Designing a nanobody against a Rothia DUF3263 domain-containing protein

Target sequence: MSAAQNASAGHDEPQEESAAGREVAADSLTPLERTVIELEKRRFRYQGSKEQTIQKQLGLSPVAYYQQLNSMLDNPRVVAAEPLLMNRLRRHRDALS

Starting nanobody, numbered sequentially along the chain: EVKLVESGGGLVQPGGSLRLSCAASGFTSIPDYMGWYRQTPGKQRDLVADISTGGSTHYGDSVKGRFTISRDNTKNTVYLQMNSLKPEDTAVYYCAALALDPVPVLYWGQGTQVTVSS

Computed backbone of the complex, before any changes:
Amino acid sequence: MSAAQNASAGHDEPQEESAAGREVAADSLTPLERTVIELEKRRFRYQGSKEQTIQKQLGLSPVAYYQQLNSMLDNPRVVAAEPLLMNRLRRHRDALS
Amino acid sequence: EVKLVESGGGLVQPGGSLRLSCAASGFTSIPDYMGWYRQTPGKQRDLVADISTGGSTHYGDSVKGRFTISRDNTKNTVYLQMNSLKPEDTAVYYCAALALDPVPVLYWGQGTQVTVSS
């Protein structure tokens, strides 16, 4: 009761809010954003398999997929939902430029 | 430094043709994909066409049959032949290059204006 109302009300259980905070931010993600995050968390043995999965699940070319991912890396709403993944991917992008 | 330099944009009458070119430099190896996206004010960039190093292509639905993408891997250059142009094709056309190794990075050119108007 208190933890569920705290996620709605914004007080009471701060140590448990890191998981609740991610859950609330994940609820703000579009289906496209959720799928991109899931694909980035998966391991693919071959890049070609990742590209086939992207096409099948999203209907995107590889360029369009990475355009979408790149915009997500700069979006605070998406970063709040998946901070470890987004920050790691952003560091990799920025180190190459 | 990585550079994408577009050329070939301009003003053309409906039914006309243009050929866009984009020369890529500064890559340690040729990009895995190169292509063209277009944008009108207030809208997201839309796929026009892209092409892999092996020649595999993707086209936006509105341009299939009218536009042809090609690439010369020895010159690291991508081309877009645009035929049967319509006013709806008016946009800024951006060259894109995707390098997948060691991690995926997407690069954009500065864009070239294409205007189809009588």

All structures here are predicted, and the binding outcomes are computed from them rather than measured.

1. Binder Tyr33, in CDR1, hydrogen-bonds to target Glu51 and rests against target Pro62 and Val63. Does Tyr33 to Thr favour binding or disfavour it? Prediction: Disfavours it. The variant has no reliable placement on the target. Threonine keeps a hydroxyl but is probably too short to reach the glutamate or cover the nonpolar surface beside it.

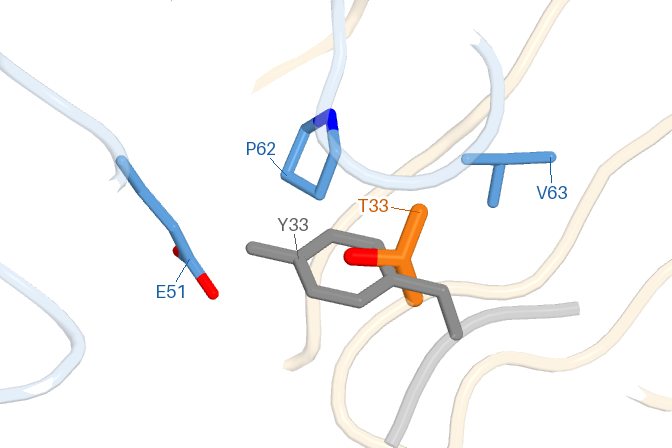
Tyr33 to Thr, with the old side chain gray, the new one orange, and target Glu51, Pro62 and Val63 blue. These views use one predicted model apiece and draw its polar contacts as dashes; the text goes by what most predictions agree on, which may be fewer bonds.

2. Binder His58, in CDR2, touches target Ser61, and framework Leu106 touches target Gln67. Is binding worse or better with His58 to Tyr and Leu106 to Lys? Prediction: Much worse. No dependable complex emerges. Partly burying a charged lysine may be costly, though this variant cannot separate the replacements.

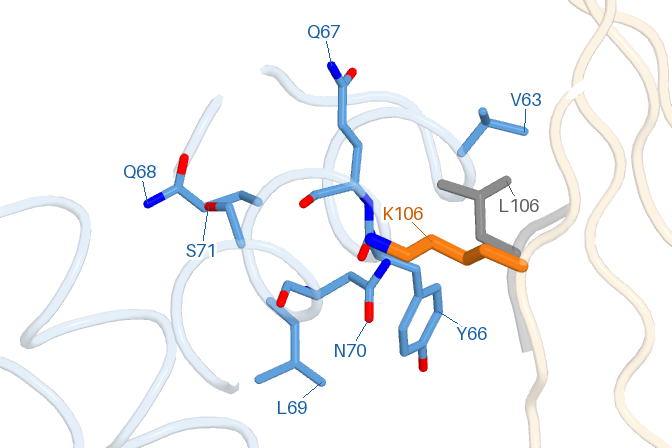
Leu106 to Lys, overlaid on the earlier design's pose, near target Val63, Tyr66, Gln67 and Asn70.

3. Binder Asp50, in CDR2, hydrogen-bonds to target Ser61 and touches target Val63, while Pro104, in CDR3, lies against target Tyr66. Suppose Asp50 to Glu and Pro104 to Trp are introduced. What happens to binding? Prediction: It likely improves, and both are carried forward. Glu50 keeps the old contacts and adds a hydrogen bond to the backbone of target Val63, plausibly through its extra reach. Trp104 spreads over target Tyr66, Leu69 and Asn70. Either could account for the gain.

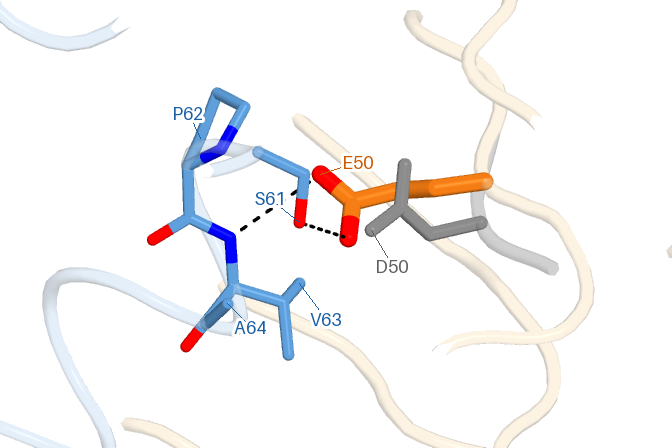
Asp50 to Glu, with target Ser61, Pro62, Val63 and Ala64.

4. Binder Leu98, in CDR3, nestles among target Pro62, Val63 and Tyr66. Which bin fits Leu98 to Phe: stronger binder, weaker binder, or no change? Prediction: Weaker binder. Phe98 loses target Pro62 and the nanobody shifts. Some contacts form elsewhere, but binder Tyr37 loses its contact with target Val63 and its hydrogen bond to the backbone of target Ala64. The ring seems too bulky for this spot.

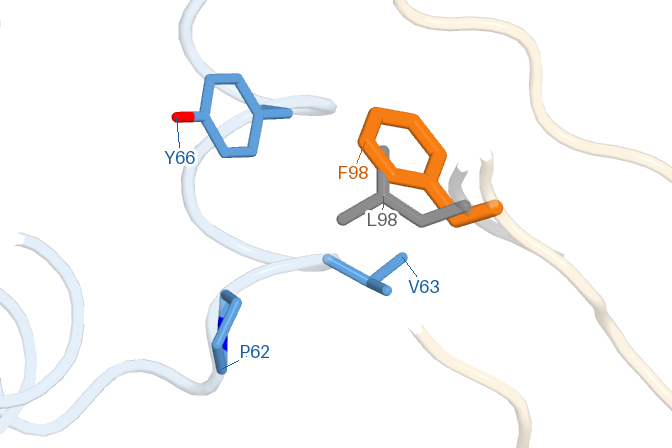
Leu98 to Phe, with target Pro62, Val63 and Tyr66.

5. In the best design so far, binder His58 hydrogen-bonds to target Gln55 and touches target Ser61. True or false: His58 to Tyr changes binding very little. Prediction: False; binding improves, and Tyr58 is kept. It gives up the hydrogen bond but covers target Ser61 and Pro62, and aromatic rings often sit well against proline. Binder Trp104 also gains a hydrogen bond to target Asn70 and a contact with target Leu89. This casts suspicion on Lys106 in variant 2, although the background differs.

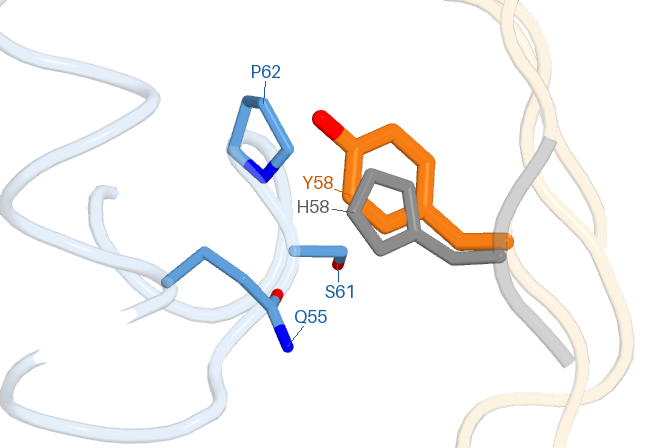
His58 to Tyr, with target Gln55, Ser61 and Pro62.

6. Binder Trp104 now touches target Tyr66, Leu69, Leu73, Leu89 and Arg93 and hydrogen-bonds to target Asn70. Does Trp104 to Pro favour binding or disfavour it? Prediction: Neither, it seems, and Trp104 stays. Proline touches only target Tyr66. The contacts do not explain why losing so much costs so little.

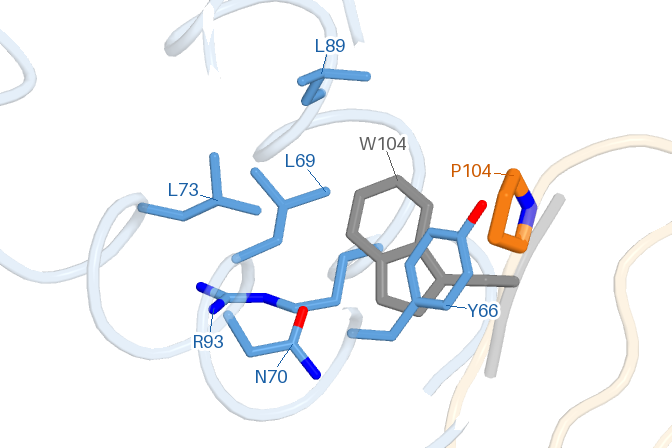
Trp104 to Pro, with target Tyr66, Leu69, Asn70, Leu73, Leu89 and Arg93.

7. Binder Leu100, in CDR3, sits against target Gln47 and Tyr66. Is binding worse or better with Leu100 to Tyr? Prediction: Much worse. Tyr100 makes no lasting contact with the target, while binder Trp104 picks up target Gln47 and loses target Leu69, Asn70 and Leu73. The two large rings may compete for space.

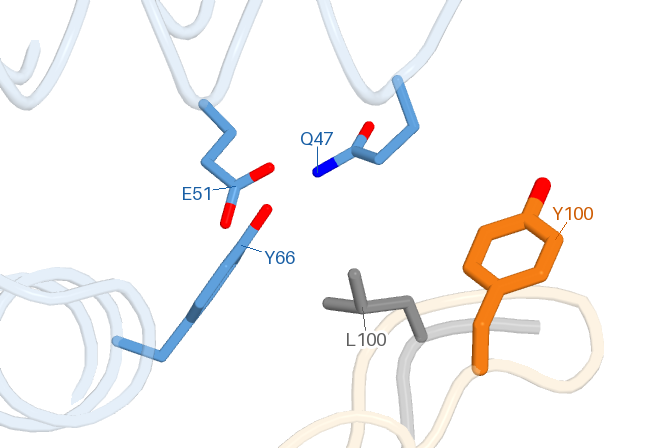
Leu100 to Tyr, with target Gln47, Glu51 and Tyr66.

8. The binder still has Leu100 against target Gln47 and Tyr66, and Trp104 across the patch around target Tyr66 and Leu69. Suppose Leu100 to Tyr and Trp104 to Pro are introduced together. What happens to binding? Prediction: It likely improves greatly, giving a new best design so far. Tyr100 touches target Gln47, Glu51 and Tyr66 and hydrogen-bonds to that glutamate. Binder Pro104 and Leu106 meet target Tyr66, and the backbone of binder Arg45 gains a hydrogen bond to target Gln67. Neither replacement helps alone, so the compact proline probably gives the tyrosine the room or loop shape it needs.

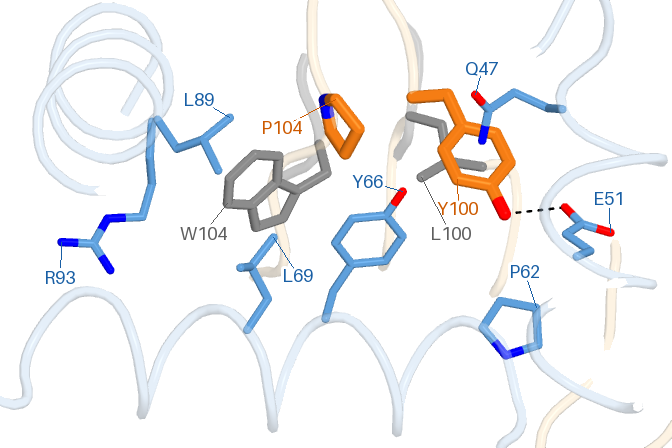
Trp104 to Pro and Leu100 to Tyr, with target residues including Gln47, Glu51, Tyr66 and Leu69.

9. In the binder's CDR3, Leu98 contacts target Pro62, Val63 and Tyr66, while Tyr107 only grazes target Leu96. Sort Leu98 to Pro with Tyr107 to Phe: stronger binder, weaker binder, or no change. Prediction: Much weaker binder. The binding mode becomes uncertain. Proline is the likelier cause, since it shrinks a central side chain and constrains the backbone, but neither replacement is tested alone.

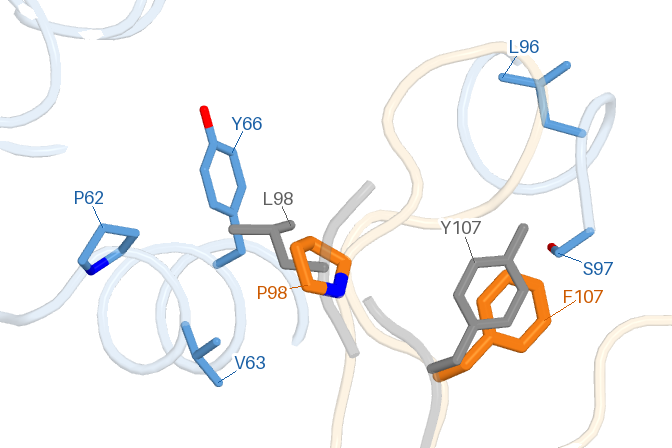
Leu98 to Pro and Tyr107 to Phe, overlaid on the earlier design's pose, near target Pro62, Val63, Tyr66 and Leu96.

10. Binder Tyr33 and Tyr100 both hydrogen-bond to target Glu51 and lie against it. True or false: Tyr33 to Met with Tyr100 to Ser changes binding very little. Prediction: False; binding deteriorates sharply. The nanobody finds no convincing position. Methionine lacks a hydroxyl and serine is short, so the glutamate probably loses both partners.

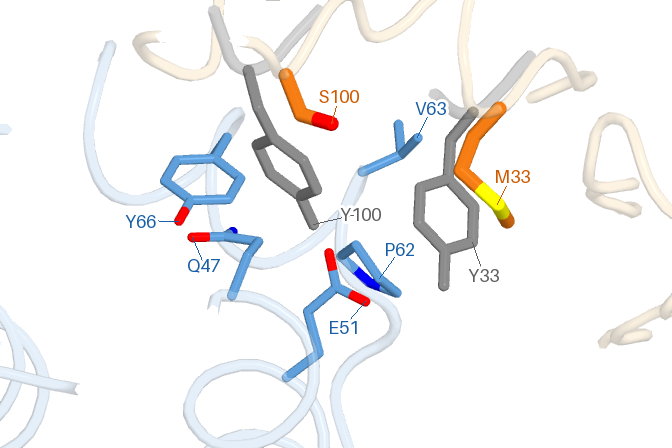
Tyr100 to Ser and Tyr33 to Met, with target Gln47, Glu51, Pro62, Val63 and Tyr66.

11. Binder Glu50 hydrogen-bonds to target Ser61 and the backbone of target Val63, and binder Leu106 touches target Val63, Tyr66 and Gln67. Does Glu50 to Val with Leu106 to Thr favour binding or disfavour it? Prediction: Strongly disfavours it. The modelled complex is unreliable. Valine's side chain cannot hydrogen-bond and threonine offers less nonpolar surface, so either may be responsible.

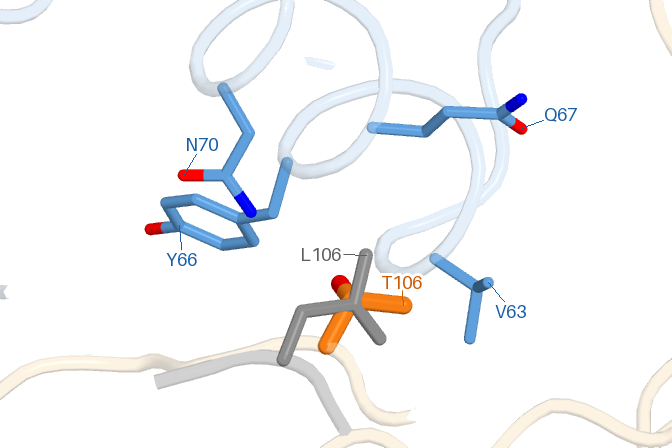
Leu106 to Thr, with target Val63, Tyr66, Gln67 and Asn70.

12. Binder Tyr33 hydrogen-bonds to target Glu51 and leans on target Pro62. Is binding worse or better with Tyr33 to Leu? Prediction: Much worse. No trustworthy arrangement is found. Together with the threonine and methionine variants, this suggests that the position needs a ring with a hydroxyl at its tip.

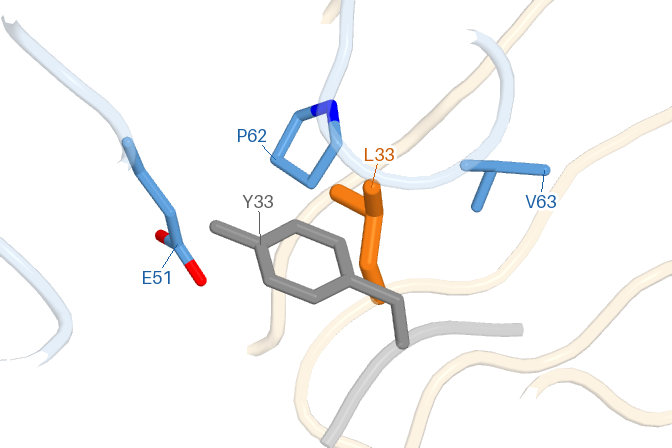
Tyr33 to Leu, with target Glu51, Pro62 and Val63.

13. In the binder's CDR3, Pro102 touches target Leu96 and Pro104 touches target Tyr66. Suppose Pro102 to Phe and Pro104 to Met are introduced. What happens to binding? Prediction: It probably weakens a great deal. The variant cannot be placed with confidence. Losing both prolines may loosen the loop, or the larger side chains may crowd binder Tyr100.

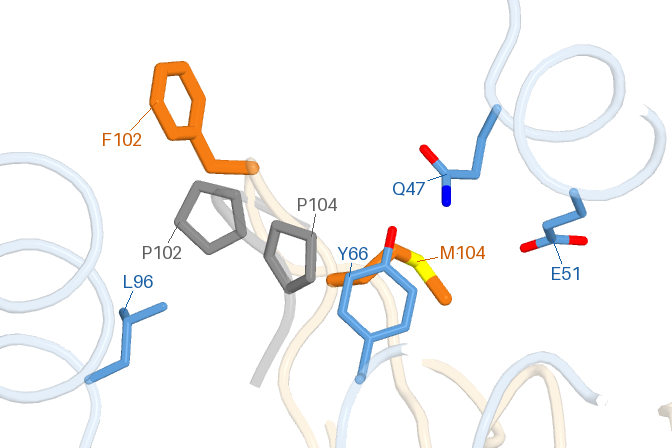
Pro104 to Met and Pro102 to Phe, with target Gln47, Glu51, Tyr66 and Leu96.

14. Binder Glu50 forms hydrogen bonds with target Ser61 and Val63. Sort Glu50 to Tyr: stronger binder, weaker binder, or no change. Prediction: Much weaker binder. No clear binding mode remains. A bulky, neutral ring probably cannot stand in for a carboxylate so close to the target's backbone.

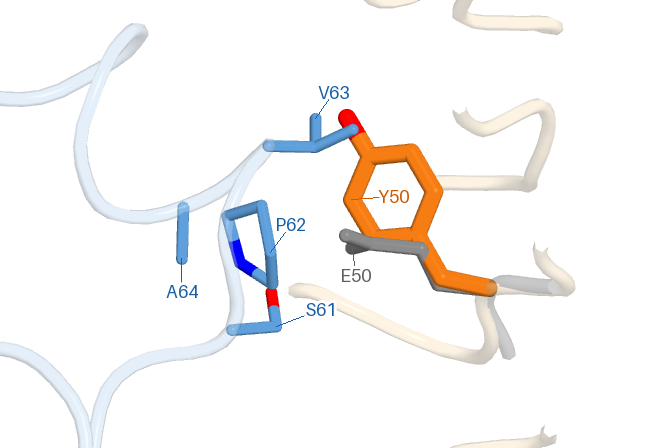
Glu50 to Tyr, overlaid on the earlier design's pose, near target Ser61, Pro62, Val63 and Ala64.

15. Binder Glu50 reaches both target Ser61 and the backbone of target Val63. True or false: compared with the best design so far, Glu50 to Asp changes binding very little. Prediction: False; binding deteriorates greatly. Asp50 still hydrogen-bonds to the serine and touches the valine, but the backbone bond is gone. The charge is unchanged, so length appears decisive, which supports a role for Glu50 in variant 3.

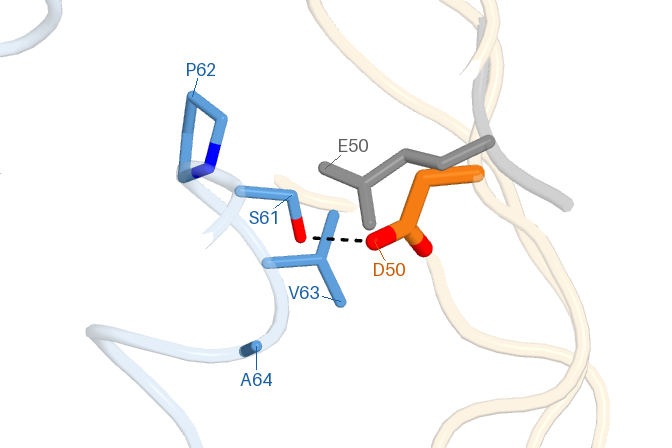
Glu50 to Asp, with target Ser61, Pro62, Val63 and Ala64.

16. Binder Glu50 bonds to target Ser61 and Val63, and binder Pro104 rests on target Tyr66. Does Glu50 to Asp with Pro104 to Gly favour binding or disfavour it? Prediction: Strongly disfavours it. The nanobody's placement is now doubtful. Aspartate is already costly alone, and glycine may add unhelpful flexibility to CDR3.

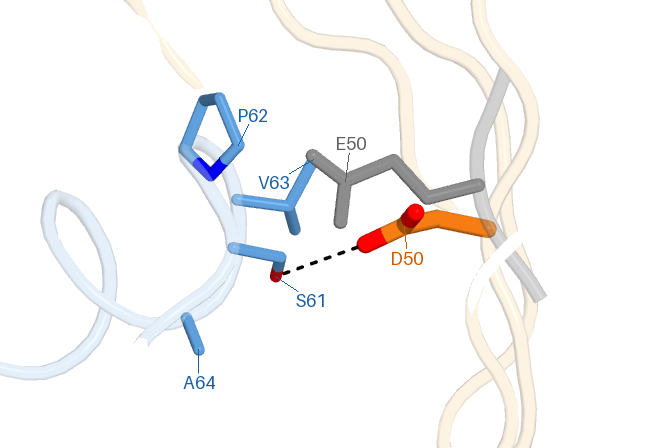
Glu50 to Asp in this paired variant, with target Ser61, Pro62, Val63 and Ala64.

The best design overall is variant 8, which carries Asp50 to Glu, His58 to Tyr and Leu100 to Tyr, with the original Pro104 restored. Its interface is modelled with confidence, and it is predicted to bind far better than the starting nanobody.

Final sequence: EVKLVESGGGLVQPGGSLRLSCAASGFTSIPDYMGWYRQTPGKQRDLVAEISTGGSTYYGDSVKGRFTISRDNTKNTVYLQMNSLKPEDTAVYYCAALAYDPVPVLYWGQGTQVTVSS

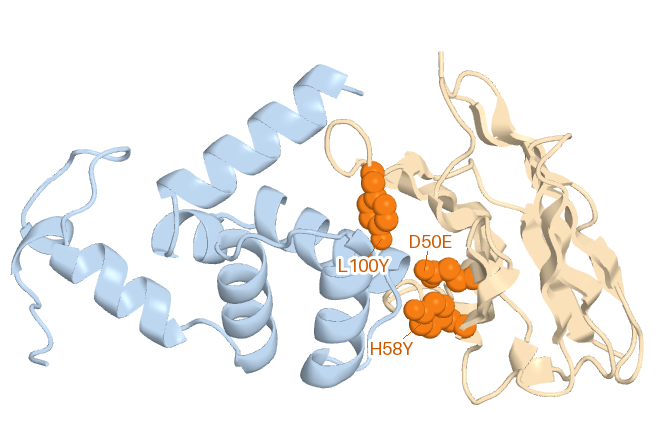
The whole final complex, with the target pale blue, the binder pale orange, and side chains that differ from the start as orange spheres.

The predictions favour a binder that surrounds target Ser61, Pro62 and Val63, where a loop enters a helix. Binder position 50 does best with glutamate, apparently for its reach to the backbone, position 58 with tyrosine against the proline, and position 98 with a medium-sized, nonpolar leucine. They also favour tyrosines at binder positions 33 and 100, each hydrogen-bonded to target Glu51, with Tyr100 helping only alongside Pro104 among the variants tried. Binder Tyr37 and Leu106 add framework contacts, and binder Pro102, Val103 and Val105 cover target Leu96, though none of these is tested alone.

The predictions count against shortening or neutralising binder Glu50, removing the tyrosines that meet target Glu51, enlarging binder Leu98, and pairing Tyr100 with Trp104 in CDR3. Less certainly, they disfavour a polar or charged side chain at binder position 106. Extra contacts alone do not ensure better predicted binding, and nearby loop positions are best judged together.